# Substitutions in an antibody Fv against a VRR-NUC domain-containing protein

The target is a VRR-NUC domain-containing protein from the Bacteroidota/Chlorobiota group.

Target sequence: MRESDIQRKILKYLESQGGYAVKVVVANRSGVPDILYCLDGEFWAFEVKSPKGKQSPLQAWNQEQIEKAGGKYFVICSIEEVKQILGEYAKRKGNLQPTPN

Starting Fv, with heavy (H:) and light (L:) chains each numbered sequentially: VH: DVQLQESGPSLVKPSQTLSLTCSVTGDSITDRRWSWIRKFPGNRLEYMGFVDFSGDTVYNPSLKSRISITRDTSKNQYYLDLNSVTTEDTATYYCANRQLEYWGQGTLVTVSA VL: DIVLTQSPATLSVTPGNSVSLSCRASQSVSVFLHWYQQKSHESPRLLIKYAAVRESGIPSRFSGSGSGTDFTLSINSVETEDFGMYFCQQDDQRPYTFGGGTKLEIK

This is the structural model for those sequences.
């Protein structure tokens, strides 16, 4: 399966979970994560790589900046990993009171 | 595959600087962020800090004035210097990438007079 | 600093039985809680990342769950090679911290 097909499936899944997901096609800087996702007012980023792929220096720099700004950054290689992350997140949301910011 | 190996003295006297080397193979150290972790007697682990792609460092505040992490990209090595050690710095020291996916085998450093 | 409290400190189990190990964070770490195994004279080994994602090469008897402050590592049908120390670790907020560990030992 091509990476673009994996990303398309991930986008559809994320949208089904009630968040806002976009694929980054063009950005003003190199090495930005493949998918940006807004969930419950939080900034989430997904970097999609092959199972043996490694993060480039520019990708790692972008991860640092996103995390420093309060965003969450995930390096994943399959839609199944995304489903596991969101599945655990959904359990916390269902078991906790909404937290005021 | 990425492999890491710590090297350095196993015994350091109090007040001296503990200096360790991590040799990395299977990857260029410019491709990742690299960290030091230590495990005290009694199984307590501490994340000491890391060095990033540009050579910038992030340190655990508990160590801030004593710790230095540096690298030599030509040797594919990075280093730990811990100043003014005491017997409380006796621990097994590990190198690893920032995300703690790949670990060295660890090296025991004893601080004793 | 985020304190990770692991319980129990020691867990004695007969091989073939299942166990659950607890890790509680002093404040939310979202899903950024990871589990490590360390056997005697070995370095730590990543088992579970992002609370629930099994690392490549880890047997399916290991699973993780939880988000926020309350996390569990489950080992279904413990094998003799599973005895050793288990640590949770968070990298949601600096400084990154570890739990105090749970020793899994033969009953």
């Amino acid at each position: 399966m091509r990476e673009s097909d994996i990303q398309r499936k991930i986008l559809k899944y994320l949208e089904s979970q009630g968040g806002y997901a976009v694929k980054v096609v063009v950005a003003n800087r190199s090495g930005v994560p493949d998918i940006l996702y807004c969930l419950d007012g939080e900034f989430w980023a997904f970097e999609v790589k092959s199972p043996k792929g490694k993060q480039s220096p520019l990708q790692a720099w972008n991860q640092e900046q996103i995390e420093k700004a309060g965003g969450k950054y995930f390096v994943i290689c399959s839609i199944e990993e995304v489903k596991q992350i969101l599945g655990e997140y959904a359990k916390r949301k269902g078991n906790l009171q909404p937290t005021p910011n | 595959d990425v492999q890491l190996q710590e090297s350095g003295p196993s015994l350091v006297k109090p007040s001296q600087t503990l200096s360790l080397t991590c040799s990395v193979t299977g990857d260029s150290i410019t491709d990742r962020r690299w960290s030091w972790i230590r495990k005290f007697p009694g199984n307590r682990l501490e994340y000491m800090g890391f060095v990033d792609f540009s050579g910038d460092t992030v340190y655990n505040p508990s160590l801030k004035s004593r710790i230095s992490i540096t690298r030599d990209t030509s040797k594919n090595q990075y280093y730990l210097d811990l100043n003014s050690v005491t017997t409380e710095d006796t621990a097994t020291y590990y190198c690893a990438n920032r995300q703690l996916e790949y670990w060295g085998q660890g090296t025991l450093v004893t601080v004793s007079a | 600093d985020i304190v990770l409290t692991q319980s129990p400190a020691t867990l004695s189990v007969t091989p073939g039985n299942s166990v659950s190990l607890s890790c509680r964070a002093s404040q939310s770490v979202s899903v950024f809680l990871h589990w490590y195994q360390q056997k005697s004279h070995e370095s730590p080994r990543l088992l579970i990342k992002y609370a629930a994602v099994r690392e490549s090469g880890i047997p399916s008897r290991f699973s993780g769950s939880g988000s926020g402050t309350d996390f569990t590592l489950s080992i279904n049908s413990v094998e003799t090679e599973d005895f050793g120390m288990y640590f949770c670790q968070q990298d949601d907020q600096r400084p990154y911290t570890f739990g105090g560990g749970t020793k899994l030992e033969i009953k």

All structures and binding changes here are a model's predictions, not measurements.

Design 1. The substitution L:V31F makes predicted binding much weaker than in the starting Fv, the first working design. L:Val31, in CDR-L1, rests against the target's Phe74 and Glu88 (target residues carry no prefix). With phenylalanine there, the model cannot place the antibody reliably. Both side chains are hydrophobic, so the likely problem is too little room for a ring.

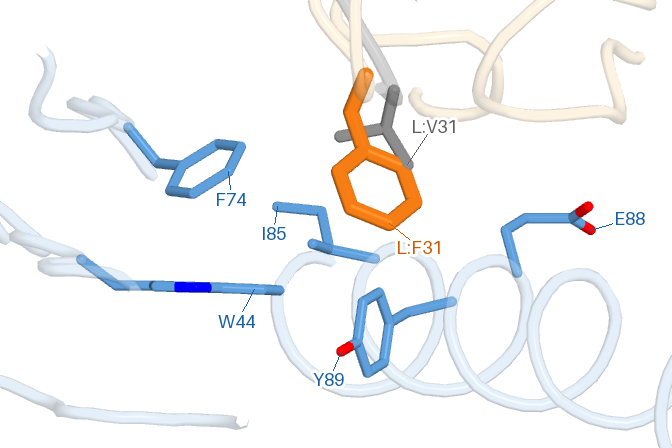
L:V31F, with the old side chain in gray, the new one in orange, and target residues including Phe74, Ile85 and Glu88 in blue. Here and below, any dashes link polar atoms that lie close in one sampled model; only those that persist from model to model count as bonds in the text.

Design 2. With L:Y50K, computed binding goes down sharply. L:Tyr50, in CDR-L2, does two jobs: it lies against Phe74 and Ile85, and it hydrogen bonds to the backbone of Val75. The lysine variant has no dependable binding mode, plausibly because a flexible, charged side chain is a poor cover for this hydrophobic patch.

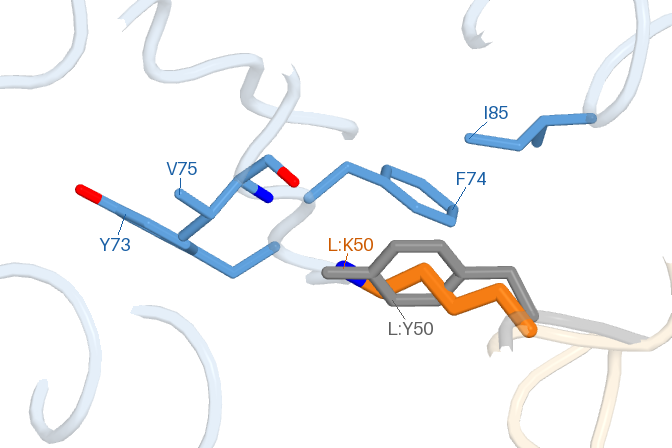
L:Y50K, overlaid on the earlier pose, beside target Tyr73, Phe74, Val75 and Ile85.

Design 3. Combining H:R33W and H:F53D is predicted to diminish binding greatly. H:Arg33 in CDR-H1 forms a salt bridge with Glu64, while H:Phe53 in CDR-H2 leans on Pro57 and Ala60. The pair removes both a complementary charge and a nonpolar surface, and the resulting complex is too uncertain to show which matters more.

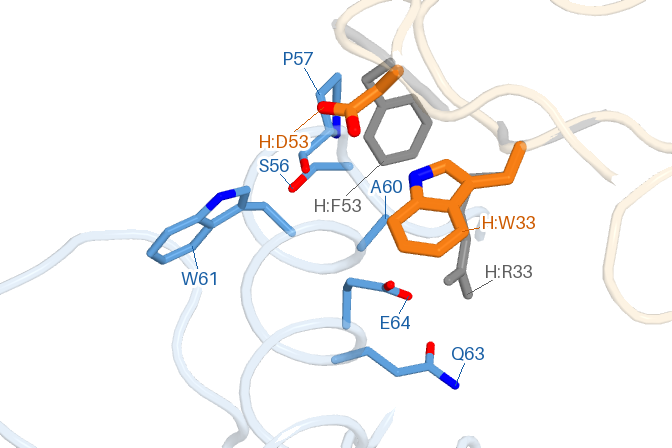
H:R33W and H:F53D, overlaid on the earlier pose, near target Pro57, Ala60 and Glu64.

Design 4. At the same positions, H:R33H and H:F53I leave predicted binding about the same. Histidine gives up the salt bridge but still touches Glu64 and hydrogen bonds to the Ala60 backbone, while isoleucine meets Pro57 and Trp61. Elsewhere, H:Arg98 pairs with Glu64 and L:Ser67 bonds to the Glu88 backbone, which may compensate. Neither substitution is kept.

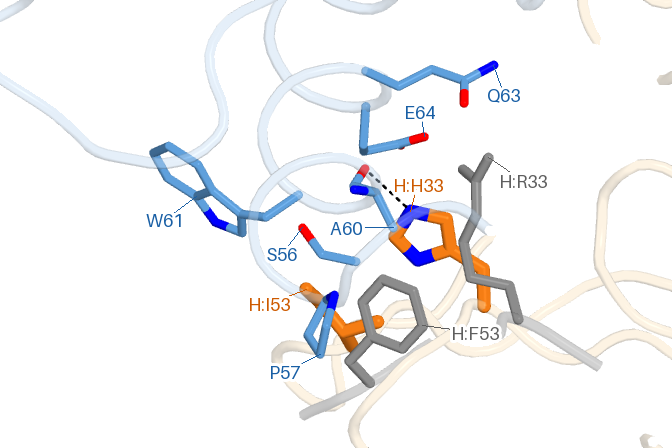
H:R33H and H:F53I with target Pro57, Ala60, Trp61 and Glu64.

Design 5. L:Y50D makes the antibody far less likely to bind, by the model. No trustworthy pose emerges, but aspartate is probably too short and too polar to replace the tyrosine ring against Phe74 and Ile85. A negative charge fares as poorly here as a positive one.

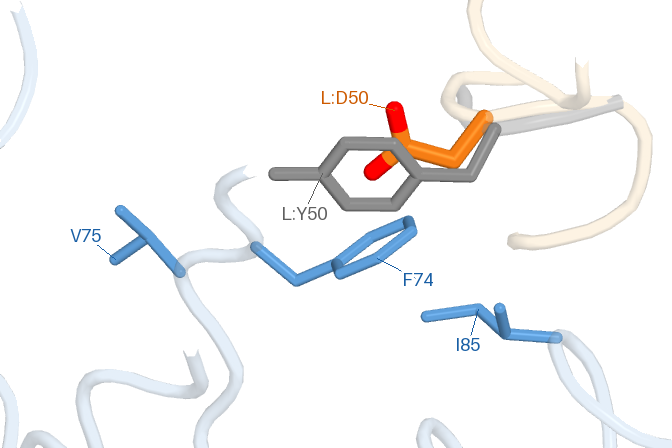
L:Y50D, overlaid on the earlier pose, beside target Phe74, Val75 and Ile85.

Design 6. Predicted binding is much weaker with L:Y50M, and the antibody's placement is again uncertain. Methionine is hydrophobic but has neither a ring nor a hydroxyl. Greasiness alone therefore seems insufficient: the site may need tyrosine's flat shape, its hydrogen bond to Val75, or both.

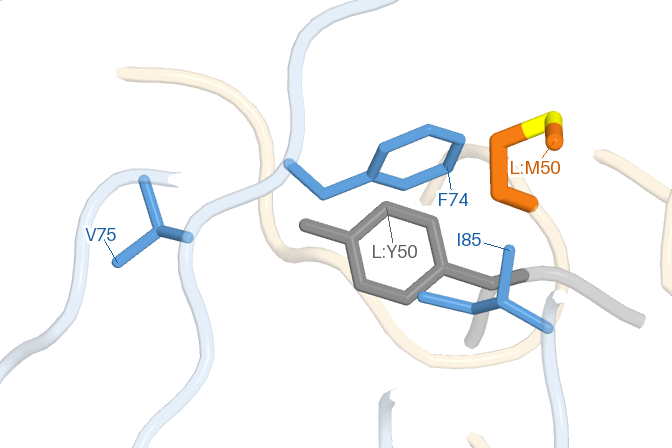
L:Y50M with target Phe74, Val75 and Ile85.

Design 7. Together, H:D31L and L:D92E leave computed binding essentially unchanged. In CDR-H1, leucine trades the H:Asp31 salt bridge with Lys54 for contact with Pro57 and Trp61. In CDR-L3, glutamate preserves the L:Asp92 salt bridge with Lys72. Other contacts shift: H:Phe53 leaves Ala60 to H:Arg32 and reaches Gln65 and Lys68, while H:Asp27 loses Lys54 and L:Val31 loses Phe74. Gains and losses appear to cancel, and the starting Fv remains the working design.

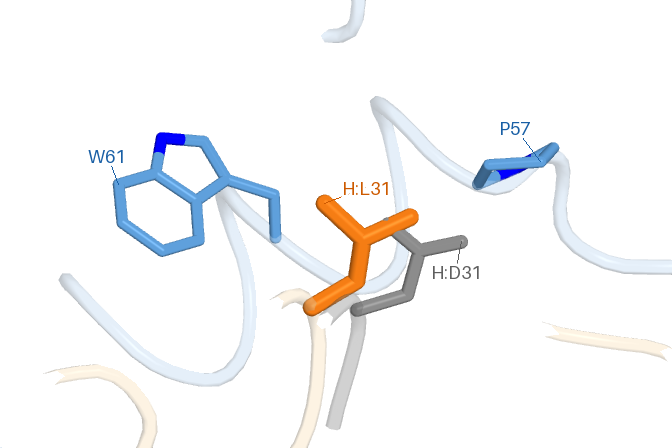
H:D31L, with the old binder overlaid on the new pose, near target Pro57 and Trp61.

Design 8. The CDR-H1 pair H:D27S and H:D31N is predicted to boost binding. Both salt bridges to Lys54 disappear, and serine finds no lasting partner. Asparagine, however, sits against Pro57, and its backbone hydrogen bonds to that of Trp61. H:Arg32 and H:Phe53 rearrange as in design 7, while the light chain sheds contacts with Glu88 and Arg92. The backbone bond may seat the loop better, although neither substitution is tested alone. Both enter the working design.

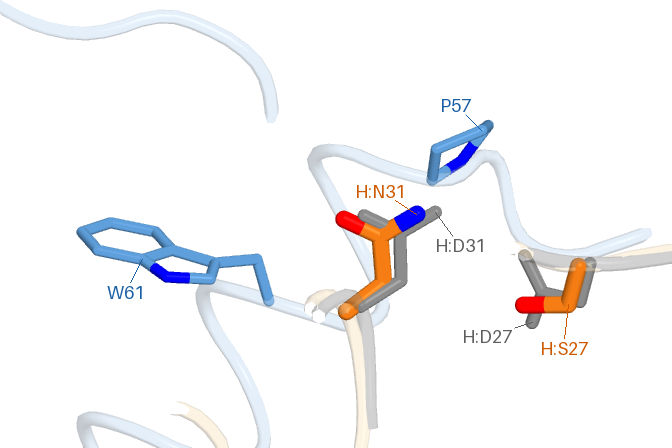
H:D27S and H:D31N, with the old binder overlaid on the new pose, near target Pro57 and Trp61.

Design 9. Computed binding goes up with H:Y102W in CDR-H3. The tyrosine has no consistent target contact, and tryptophan only grazes Lys54, so the benefit may be indirect. H:Arg32 gains a hydrogen bond to the Gln55 backbone, yet other shifts look unhelpful: H:Asp52 presses against the like-charged Glu64, H:Arg33 loses its salt bridge and backbone hydrogen bond to Glu64, and H:Phe53 leaves Gln65. The contacts do not fully explain the gain, but H:Trp102 is carried forward.

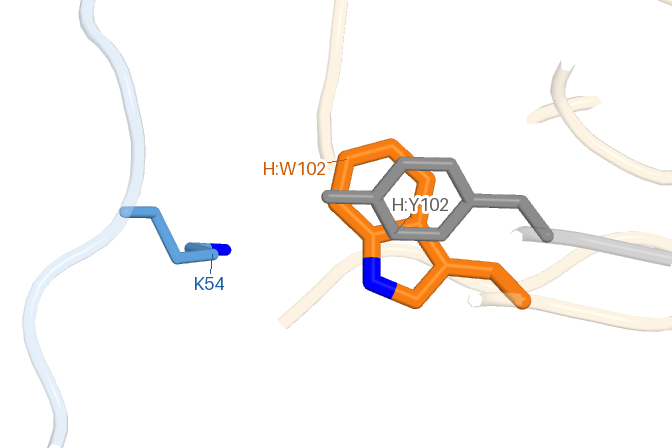
H:Y102W beside target Lys54.

Design 10. H:I29V makes no appreciable difference to predicted binding. Neither side chain at this CDR-H1 position steadily engages the target. A distant hydrogen bond from L:Ser67 to the Arg92 backbone drops out at no evident cost, and the working design keeps isoleucine.

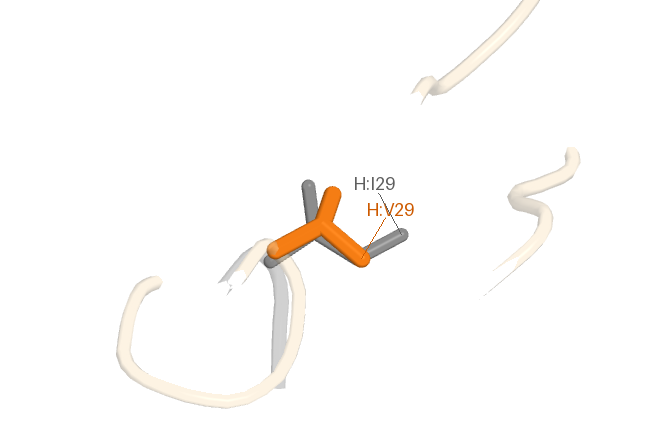
H:I29V, with no target residue near enough to draw.

Design 11. With H:R33Y and L:F32Y, the model finds the antibody much less likely to bind and gives no convincing complex. In the working design, H:Arg33 lies along Glu64 and forms a salt bridge with Glu67, while L:Phe32 in CDR-L1 contacts Lys72 and Phe74. Losing the charge could be costly, as could pushing a hydroxyl into a snug site, but the effects cannot be separated.

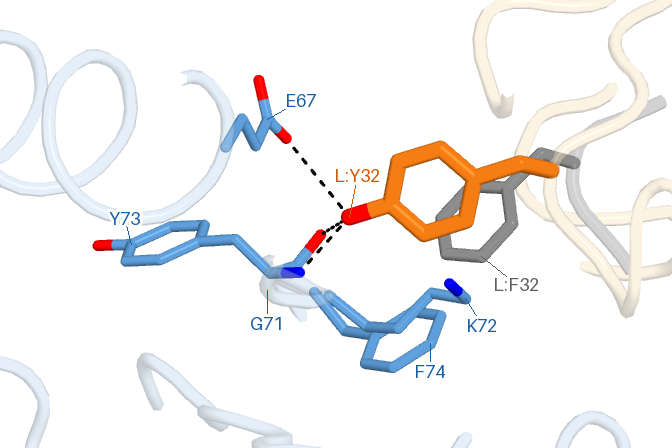
L:F32Y among target residues including Lys72, Tyr73 and Phe74.

Design 12. H:R33K alone sends computed binding steeply down and leaves the pose unresolved. Lysine keeps the positive charge, so charge is evidently not enough beside Glu64 and Glu67. Arginine's flat, hydrogen-bonding end group may be what counts. That would fit the tolerance of histidine in design 4, albeit in a different background.

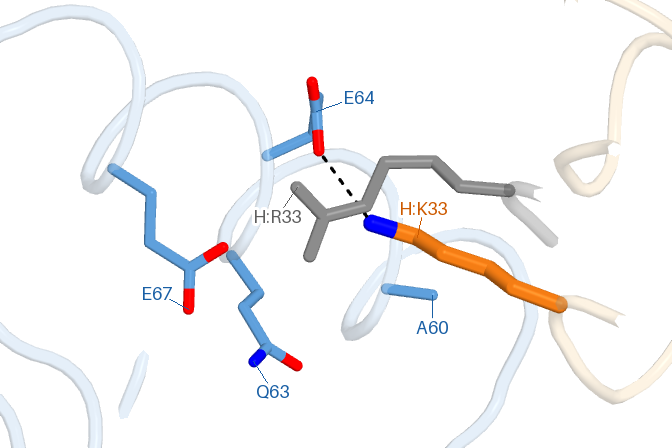
H:R33K with target Ala60, Gln63, Glu64 and Glu67.

Design 13. Predicted binding is stronger with H:S27D and L:R94K. The restored H:Asp27 regains the Lys54 salt bridge that serine lacks, though Lys54 now also lies near the positive H:Arg32. In CDR-L3, L:Arg94 has already lost its original pairing with Glu64, and lysine makes no stable contact either. The salt bridge is a plausible contributor, but the design does not isolate it. Both substitutions join the working design.

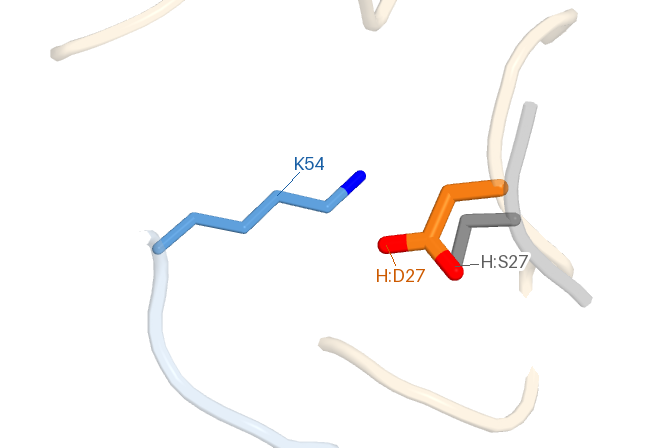
H:S27D beside target Lys54.

Design 14. Pairing H:S54E with L:Y50R is predicted to diminish binding severely, with no settled pose. H:Ser54 in CDR-H2 only brushes Lys68, whereas L:Tyr50 engages Phe74, Val75 and Ile85. The earlier replacements of this tyrosine suggest that its loss could suffice, though the glutamate may also contribute.

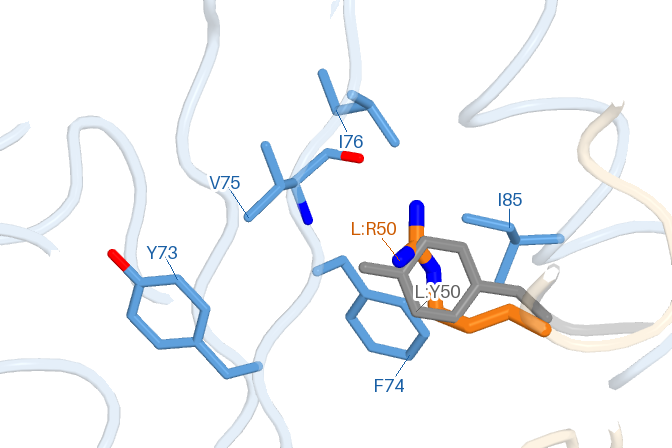
L:Y50R, overlaid on the earlier pose, near target Phe74, Val75 and Ile85.

Design 15. Computed binding falls a long way with H:R33Y and L:D92A. The substitutions remove the charged partners of Glu67 and Lys72, respectively, and the new contacts cannot be read with confidence. H:R33Y is shared with design 11, which casts suspicion on it without clearing the alanine.

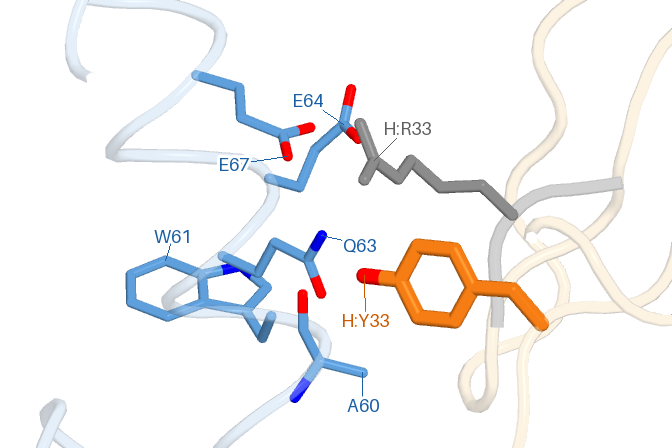
H:R33Y among target residues including Ala60, Glu64 and Glu67.

Design 16. L:F32D gives far weaker predicted binding. Aspartate might seem a natural partner for Lys72, but the model finds no reliable arrangement. The phenylalanine ring probably serves as a nonpolar surface for Phe74 and the hydrocarbon stem of Lys72, which a small acid cannot supply. The working design is unchanged.

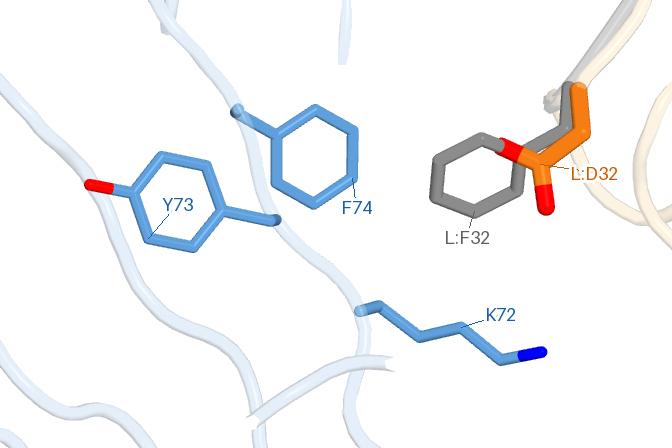
L:F32D, overlaid on the earlier pose, beside target Lys72, Tyr73 and Phe74.

The best overall is design 13, which differs from the start by H:D31N, H:Y102W and L:R94K. Its predicted binding is much stronger than the starting Fv's, and its interface is modelled with confidence.

Final sequence: VH: DVQLQESGPSLVKPSQTLSLTCSVTGDSITNRRWSWIRKFPGNRLEYMGFVDFSGDTVYNPSLKSRISITRDTSKNQYYLDLNSVTTEDTATYYCANRQLEWWGQGTLVTVSA VL: DIVLTQSPATLSVTPGNSVSLSCRASQSVSVFLHWYQQKSHESPRLLIKYAAVRESGIPSRFSGSGSGTDFTLSINSVETEDFGMYFCQQDDQKPYTFGGGTKLEIK

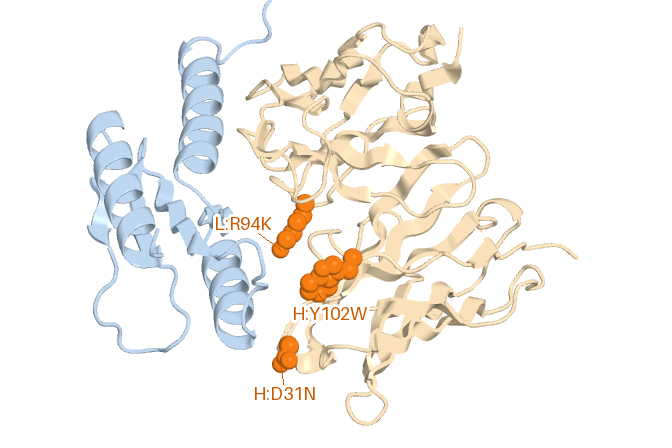
The whole final complex, with the target in pale blue, the binder in pale orange, and side chains that differ from the start as orange spheres.

Against this target, the predictions favor a closely fitted light-chain surface around Phe74: compact L:Val31, aromatic L:Phe32, and L:Tyr50 with its hydrogen bond to the Val75 backbone. Beside these, L:Asp92 pairs with Lys72, and glutamate appears acceptable too. On the heavy chain, they favor H:Asp27 facing Lys54, neutral H:Asn31 against Pro57, H:Arg33 reaching Glu67, a hydrophobic residue such as H:Phe53 near Ala60 and Trp61, and H:Trp102 at the edge. They argue against extra bulk at L:Val31, an acid at L:Phe32, and charged or flexible replacements for L:Tyr50. Even lysine in place of H:Arg33 is disfavored, so matching a side chain's general class is no guarantee of a fit.